The target is a DUF4334 domain-containing protein from Actinomycetes, possibly just one domain of it. The site consists mostly of beta strands, with some adjoining loops, and mixes exposed backbone edges, hydrophobic patches and charged side chains. All the structures and effects described here come from computation, and none has been measured in an experiment.

Target sequence: MCRALDKSGWYGKTFHSTMDAEPLICRAEDGTLFSDVELGGGKATLWNIEFRGEVTATMVYDGRAVFDHFKRLDDNTLMGIMNGRPELVLAGGEFFYFLLERV

Starting binder sequence: VKHDTKNAPRRAELLRQIRALVKKLRKDPGSTKIRDQIDALLLQLDAVAEAAAFEDVVRATWRVFYDTFGVHNQ

Structure prediction before any mutation:
């Protein structure tokens, strides 16, 4: 969680392909969506990576030592668990869990 | 993709519970108890769900669930 994301109104993520993902889609005050590549630390890619005994699609940020491990909950819902360098992803040493809903 | 529709009510109930716990976790982000509860539900979901494959993720825009900012407030 970054205070800068509050200003930009973080909306979500867009995955065009495994080698072309946009981790920080923001919503402007007028409602339009845009990818903030600079604030998002670049773009991202998807890889099959093992996390806690399960190999899942995992988003790897281009510009941060951060990985989002995904689990499919249904056809339109993913659970994401953020991993990476502790100082970048954790508060108090705990993984951050989030949900994504397909639009 | 999974097509077992007789598991659909169980999946929907697990999702409702997981969504509620994620909301609570955002308000109490250090809670190991809430994380343990989510992890237990994810294990039950594994009996009716699969690890995400690339096809589950790509060619889509995904809205992040933000309870603390009111975006998902209902």
């Amino acid at each position: 969680m970054c205070r800068a994301l509050d200003k930009s109104g973080w909306y979500g993520k867009t995955f065009h392909s495994t080698m072309d993902a946009e981790p920080l889609i923001c919503r402007a005050e007028d409602g339009t969506l845009f990818s903030d590549v600079e604030l998002g630390g670049g773009k991202a890619t998807l890889w099959n990576i093992e996390f806690r005994g399960e190999v899942t699609a995992t988003m790897v940020y281009d510009g941060r030592a951060v990985f989002d491990h995904f689990k499919r909950l249904d056809d339109n819902t993913l659970m994401g668990i953020m991993n990476g360098r502790p100082e970048l992803v954790l508060a108090g040493g705990e993984f951050f869990y989030f949900l994504l809903e397909r639009v | 993709v999974k097509h077992d529709t007789k598991n659909a009510p169980r999946r929907a109930e697990l999702l409702r519970q997981i969504r509620a716990l994620v909301k609570k976790l955002r308000k109490d982000p250090g809670s190991t108890k809430i994380r343990d509860q989510i992890d237990a539900l994810l294990l039950q979901l594994d009996a009716v769900a699969e690890a995400a494959a690339f096809e589950d993720v790509v060619r889509a825009t995904w809205r992040v669930f933000y309870d603390t900012f009111g975006v998902h407030n209902q």

This 74-residue minibinder meets the target with two helices, a long loop and a strand that pairs with the target's backbone. Each step edits the binder and is compared with the reference, meaning the best design so far, which is initially the starting sequence.

Step 1 is R63L. The binder's strand residue Arg63 packs on target Tyr11, pairs its backbone with Glu101 and sits near the like charge of Arg27. If we introduce R63L, what we expect to see is steady binding. Leucine keeps the packing and pairing, so the charge it removes apparently costs little.

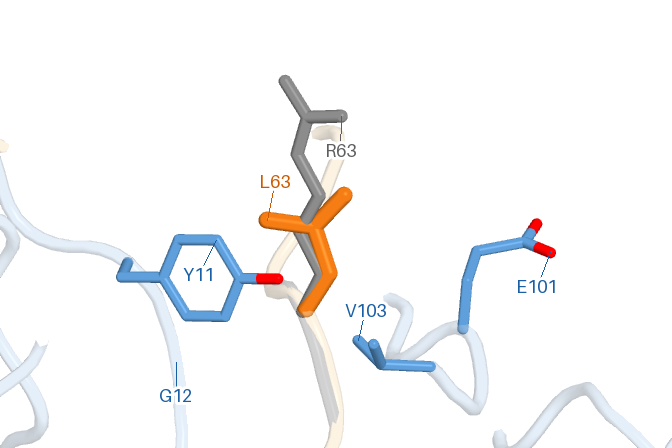
Close-up of R63L with target Tyr11 and Glu101, showing the old side chain in gray, the new one in orange and target residues in blue. These views use one predicted model apiece and draw its polar contacts as dashes; the description keeps to bonds found in a majority of the models.

Step 2, Y66L, replaces a tyrosine on the binder's strand that rests against target Trp10. According to the prediction, this variant binds no differently from the reference. Leucine only grazes Trp10, but binder Phe69 now packs there, which may compensate.

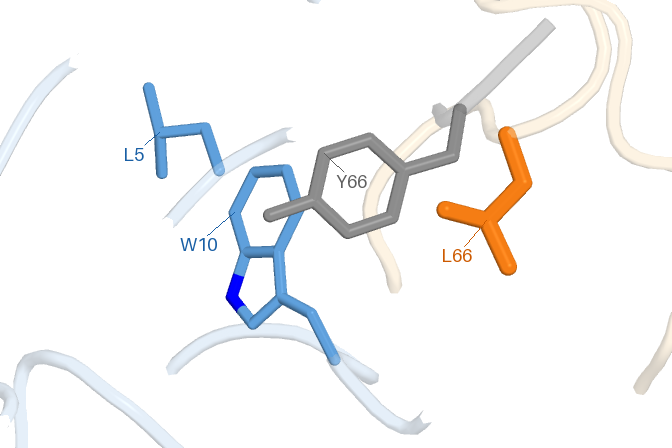
Y66L with target Leu5 and Trp10.

Step 3, Y66W, puts a larger ring in place of the same tyrosine beside target Trp10. The way I read the model, Y66W is a non-event for binding. The tryptophan finds no lasting contact, and binder Phe69 again takes over at Trp10.

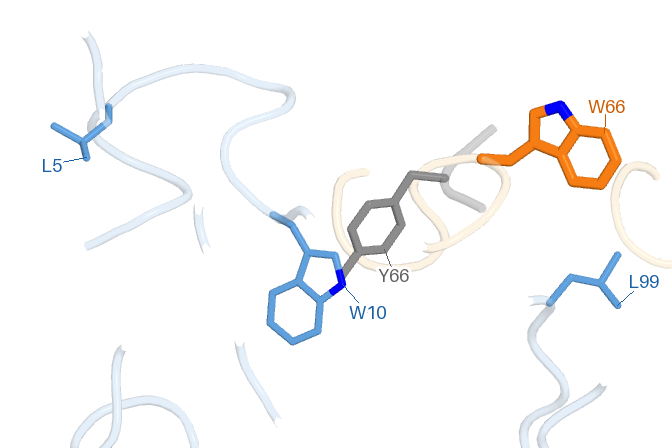
Y66W with target Leu5, Trp10 and Leu99.

Step 4 is A51K, in the binder's long loop, where Ala51 touches target Glu54 and Thr56. Here is the computed call: binding is up. Lys51 packs on Glu54, while binder Leu42 gains contact with target Lys71 and binder Phe65 with target Thr77 and Leu100. Some contacts go, including binder Arg19's hydrogen bond to Thr77. A positive side chain plausibly suits the acidic Glu54, though no salt bridge appears. A51K is carried forward in the new reference.

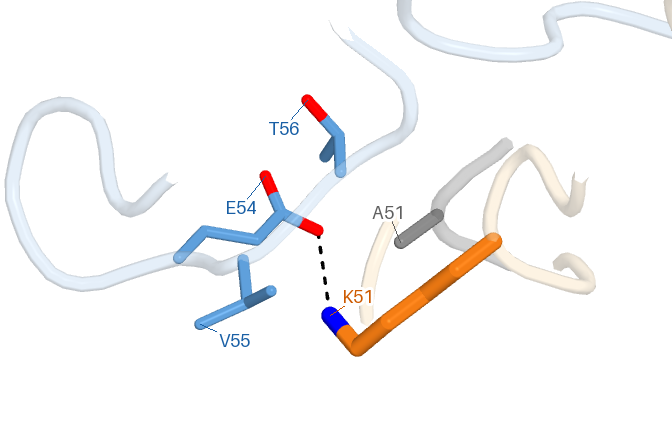
A51K with target Glu54, Val55 and Thr56.

Step 5, K51Q, swaps that lysine against target Glu54 for a neutral, polar side chain. Engineered into the reference, K51Q is predicted to loosen binding. Glutamine merely brushes target Glu54, Lys71 and Arg72. Since lysine beats both alanine and glutamine, I infer that its charge, perhaps helped by its reach, is what counts.

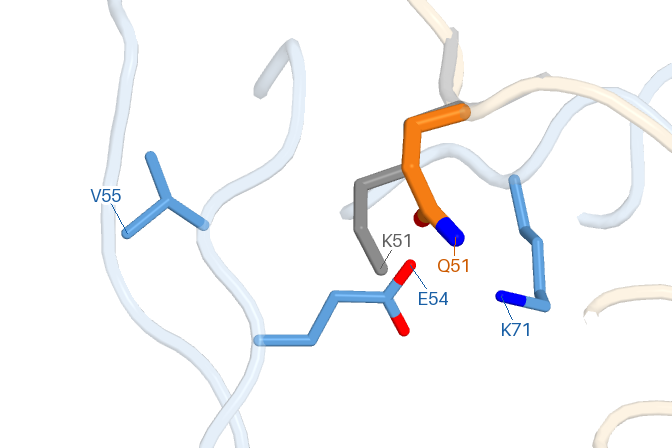
K51Q with target Glu54, Val55 and Lys71.

Step 6 is T61R. On the binder's strand, Thr61 hydrogen-bonds to target Thr14 and both packs and pairs with Val103. If we introduce T61R, the model gives us looser binding. Arginine keeps these interactions and adds packing on target Tyr11 and Leu33, but binder Thr68 loses its backbone pairing with target Tyr97. That loss, or a charge among hydrophobic neighbors, may outweigh the extra contact.

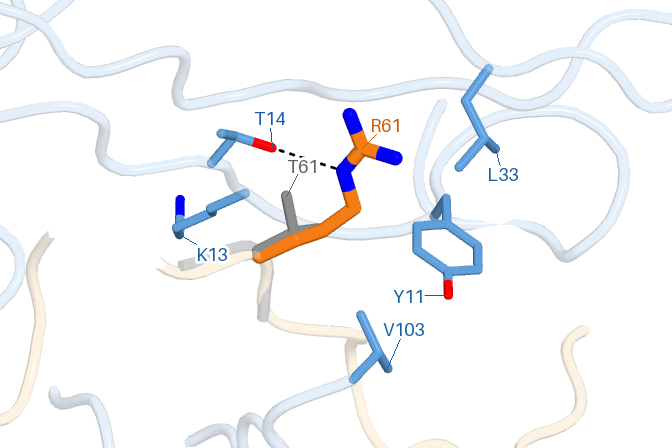
T61R with target Tyr11, Thr14, Leu33 and Val103.

Step 7 is Y66I. In the present reference, binder Tyr66 packs on target Leu99 and pairs with its backbone. According to the prediction, the variant probably binds worse than the reference. Isoleucine holds no stable contact, and the salt bridge from binder Glu50 to target Arg72 disappears. Losing the Leu99 pairing could contribute, although leucine and tryptophan made little contact in the earlier background without penalty.

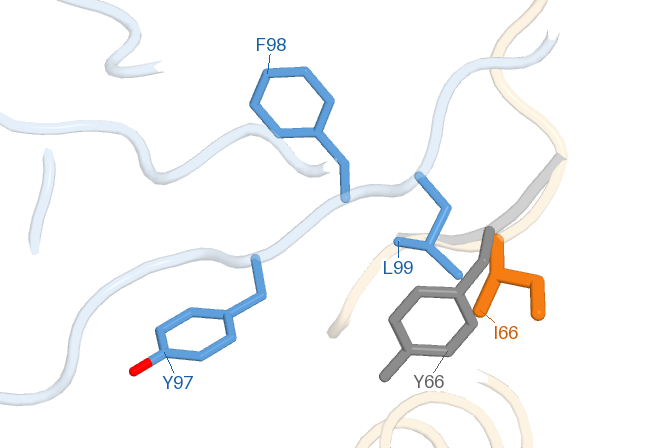
Y66I with target Tyr97, Phe98 and Leu99.

Step 8, T61Y, returns to the binder threonine that contacts target Thr14 and Val103. As I see the prediction, this is a non-event for binding. The pose shifts, and tyrosine spreads over target Tyr11, Thr14, Ile25, Leu33 and Val103, keeping the backbone pairing but losing the Thr14 hydrogen bond. There seems to be room for a neutral ring, but filling it brings no net reward.

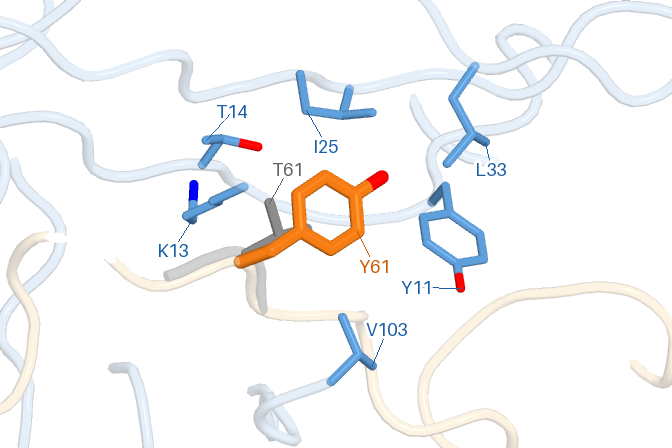
T61Y with target Tyr11, Thr14, Ile25, Leu33 and Val103.

Step 9 is V1W, at the binder's N-terminus, where valine only skims target Arg72 and Asp75. The modelled call is that binding is flat. Tryptophan likewise just skims Arg72, probably because a chain end this peripheral offers little to pack against.

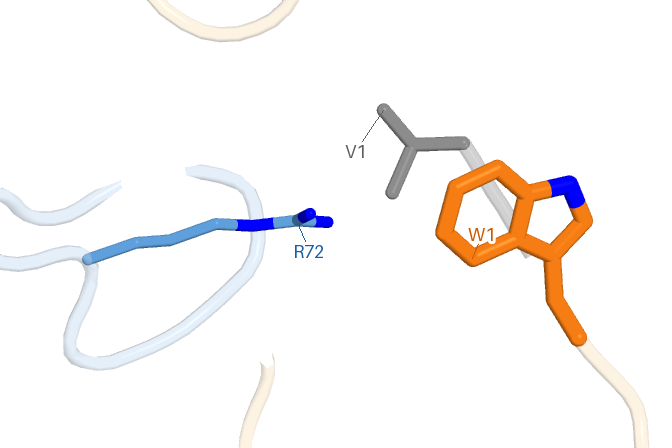
V1W with target Arg72, the old binder laid onto the new pose.

Step 10 is W62V. Trp62, on the binder's strand, pairs with target Lys13 and packs among Phe15, Asn76, Thr77, Leu78 and Leu100 through Arg102. Built into the reference, W62V is predicted to preserve binding. Valine is left with a faint touch on Phe15, while binder Arg19 gains a hydrogen bond to target Thr77 and a salt bridge to Glu101. Those may help, but the contacts do not really explain why so much packing is dispensable.

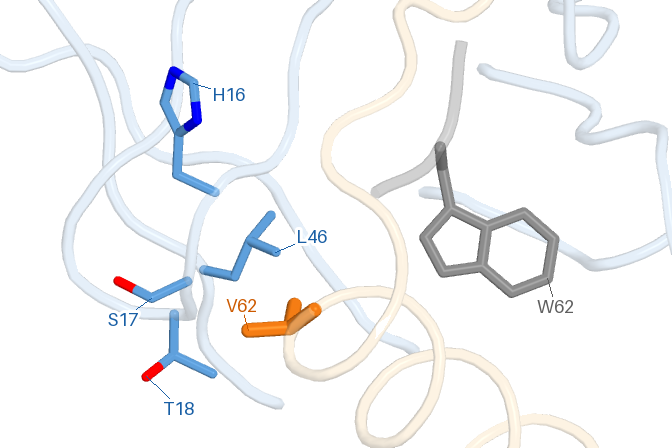
W62V with target His16, Ser17, Thr18 and Leu46, the old binder laid onto the new pose.

Step 11 is R11K, in the binder's first helix. In the reference, Arg11 lies close to the like charge of target Arg72. If we introduce R11K, we should expect looser binding. Lysine settles on nothing, and binder Asp67 loses its packing on target Phe98. Both side chains are positive, so arginine's longer reach or flat head may matter, but the contacts leave the cause unclear.

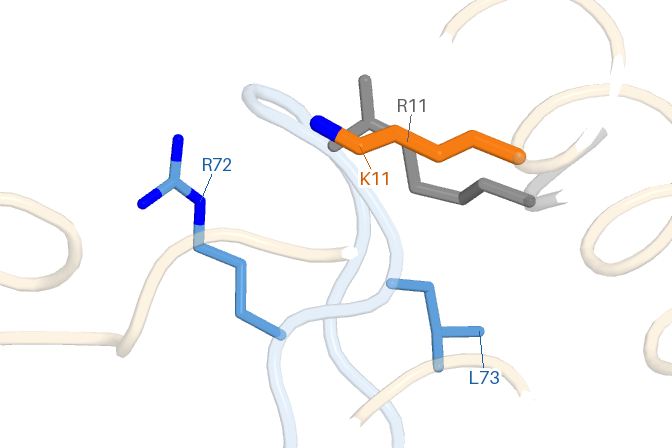
R11K with target Arg72 and Leu73.

Step 12 is R35I, in the second helix. Binder Arg35 packs on target Glu94 and Tyr97 and hydrogen-bonds to the backbone of Phe95. By the prediction, this variant binds worse than the reference. Isoleucine keeps the packing but not the hydrogen bond, and binder Tyr66 lets go of target Leu99. A branched hydrophobic residue may be a poor substitute for a flexible, positive one near Glu94.

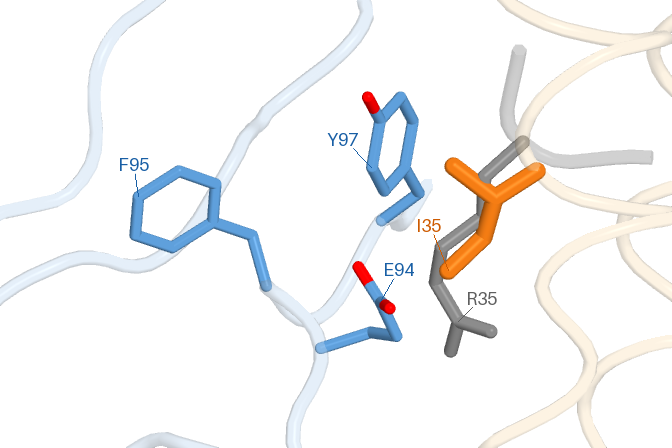
R35I with target Glu94, Phe95 and Tyr97.

Step 13, A52E, changes a binder loop alanine that packs on target Phe70. My reading of the model is that binding neither gains nor loses. Glutamate instead packs on target Arg72 and forms a salt bridge with it. This looks like an even trade, as exposed ion pairs often barely repay the cost of shedding water.

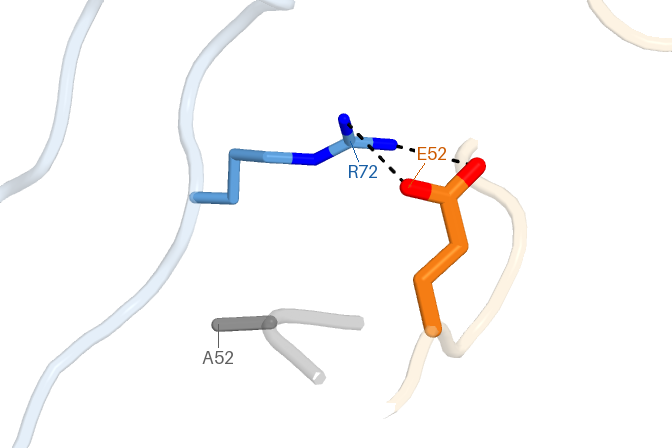
A52E with target Arg72, the old binder laid onto the new pose.

Step 14 is V71H, in the binder's tail, where valine contacts target Leu5, Asp6 and Trp10. Here the computed call is flat binding. Histidine retains only Trp10, and other contacts come and go across the interface, suggesting that the tail's exact fit matters little.

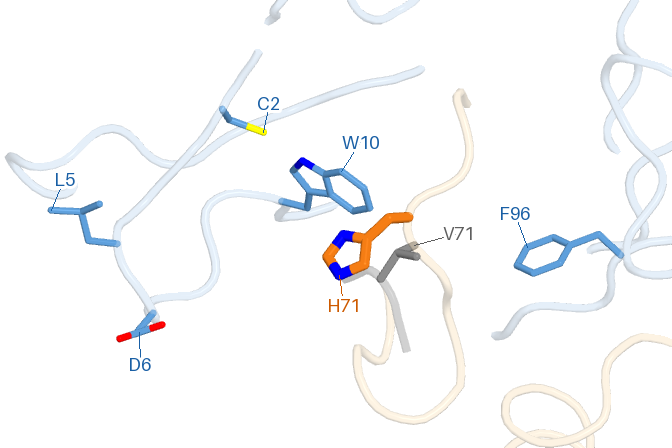
V71H with target Leu5, Asp6 and Trp10.

Step 15, W62A, cuts the binder tryptophan nestled among target Phe15, Leu78, Leu100 and their neighbors down to a methyl group. Engineered into the reference, it preserves predicted binding. The pose shifts and alanine scarcely reaches Phe15. As with valine, the rest of the binder seems able to compensate, so a long list of contacts does not make a residue essential.

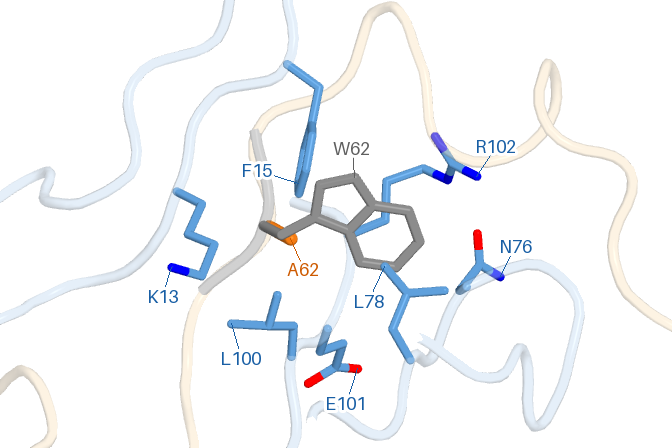
W62A with target Phe15, Leu78, Leu100 and Arg102.

Step 16 is R35K, another edit to the binder arginine that lies on target Glu94 and Tyr97 and bonds to Phe95's backbone. If we introduce R35K, what the model shows is much tighter binding. Yet lysine makes no persistent target contact. The second helix gives up Ile38's packing on target Tyr97 and Asp39's salt bridge to target Arg52. In the first helix, Arg11 gains packing on target Leu73, Leu15 moves from target Asp74 to Thr77, and Arg19 forms a salt bridge with target Glu101.

My inference is that releasing position 35 lets the helices seat better, whereas isoleucine stays against the target. Both substitutions lose the Phe95 hydrogen bond, so that loss alone cannot explain either result. R35K joins A51K in the new reference.

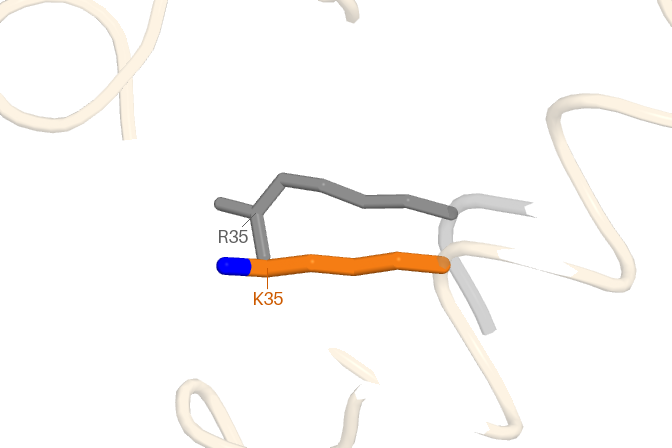
R35K, with the old binder laid onto the new pose and no target residue close enough to draw.

Step 17, Y66F, removes the hydroxyl from the binder tyrosine that packs and pairs with target Leu99. According to the prediction, the variant binds just like the reference. Phenylalanine keeps both interactions, so the hydroxyl appears unnecessary.

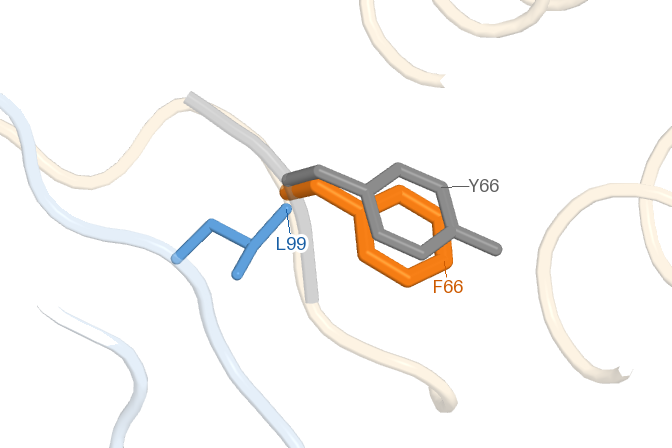
Y66F with target Leu99.

Step 18 is A60Y. On the binder's strand, Ala60 pairs with target Phe15 and packs on Arg102. The way I see it, A60Y makes no difference to predicted binding. Tyrosine keeps both contacts and adds a hydrogen bond to Arg102, which may be worth little in competition with water.

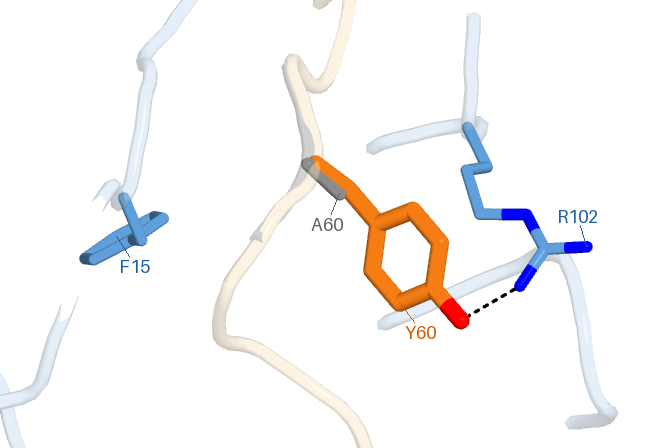
A60Y with target Phe15 and Arg102.

The best design overall is R35K/A51K, which has a confidently modelled interface and is predicted to bind far better than the start.

Final binder sequence: VKHDTKNAPRRAELLRQIRALVKKLRKDPGSTKIKDQIDALLLQLDAVAEKAAFEDVVRATWRVFYDTFGVHNQ

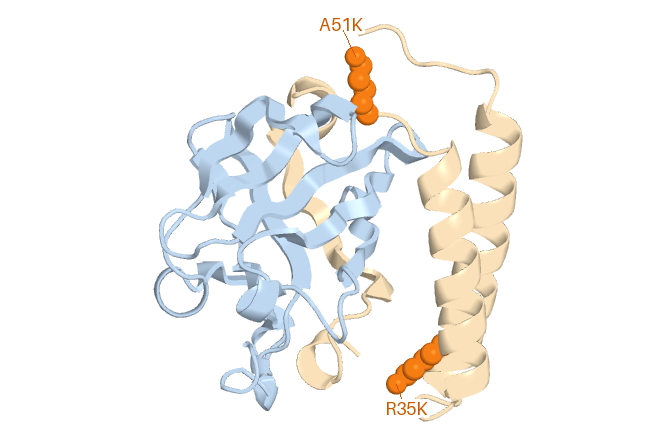
The whole final complex, with the target in pale blue, the binder in pale orange and the side chains that differ from the start as orange spheres.

So what does this target want? The predictions favor a binder whose residues 59 to 68 pair with the target's backbone, from Phe15, Lys13 and Tyr11 on one side to Val103, Glu101, Leu99 and Tyr97 on the other. Side chains along that stretch are fairly forgiving: 60 takes alanine or tyrosine, 61 threonine or tyrosine, 62 large or small hydrophobic residues, and 66 tyrosine or phenylalanine.

The final model also places hydrophobic binder residues Phe54 and Val57 around target Leu46, Leu15 and Leu45 on target Leu73, and Phe65 on target Leu99 and Leu100. Binder Asp46 forms salt bridges with target Arg52 and Lys71, binder Glu50 and Asp56 with target Arg72, and binder Arg19 with target Glu101. None of those binder positions was edited, so their importance is inferred from structure alone.

The clearest predicted preferences are lysine at binder position 51 beside target Glu54, lysine at 35, where it stays off the target, and arginine kept at 11. The predictions argue against glutamine at 51, isoleucine at 35, lysine at 11, arginine at 61 and probably isoleucine at 66. They show no benefit from simply adding a large ring or another salt bridge, and suggest judging each edit by how the whole binder settles.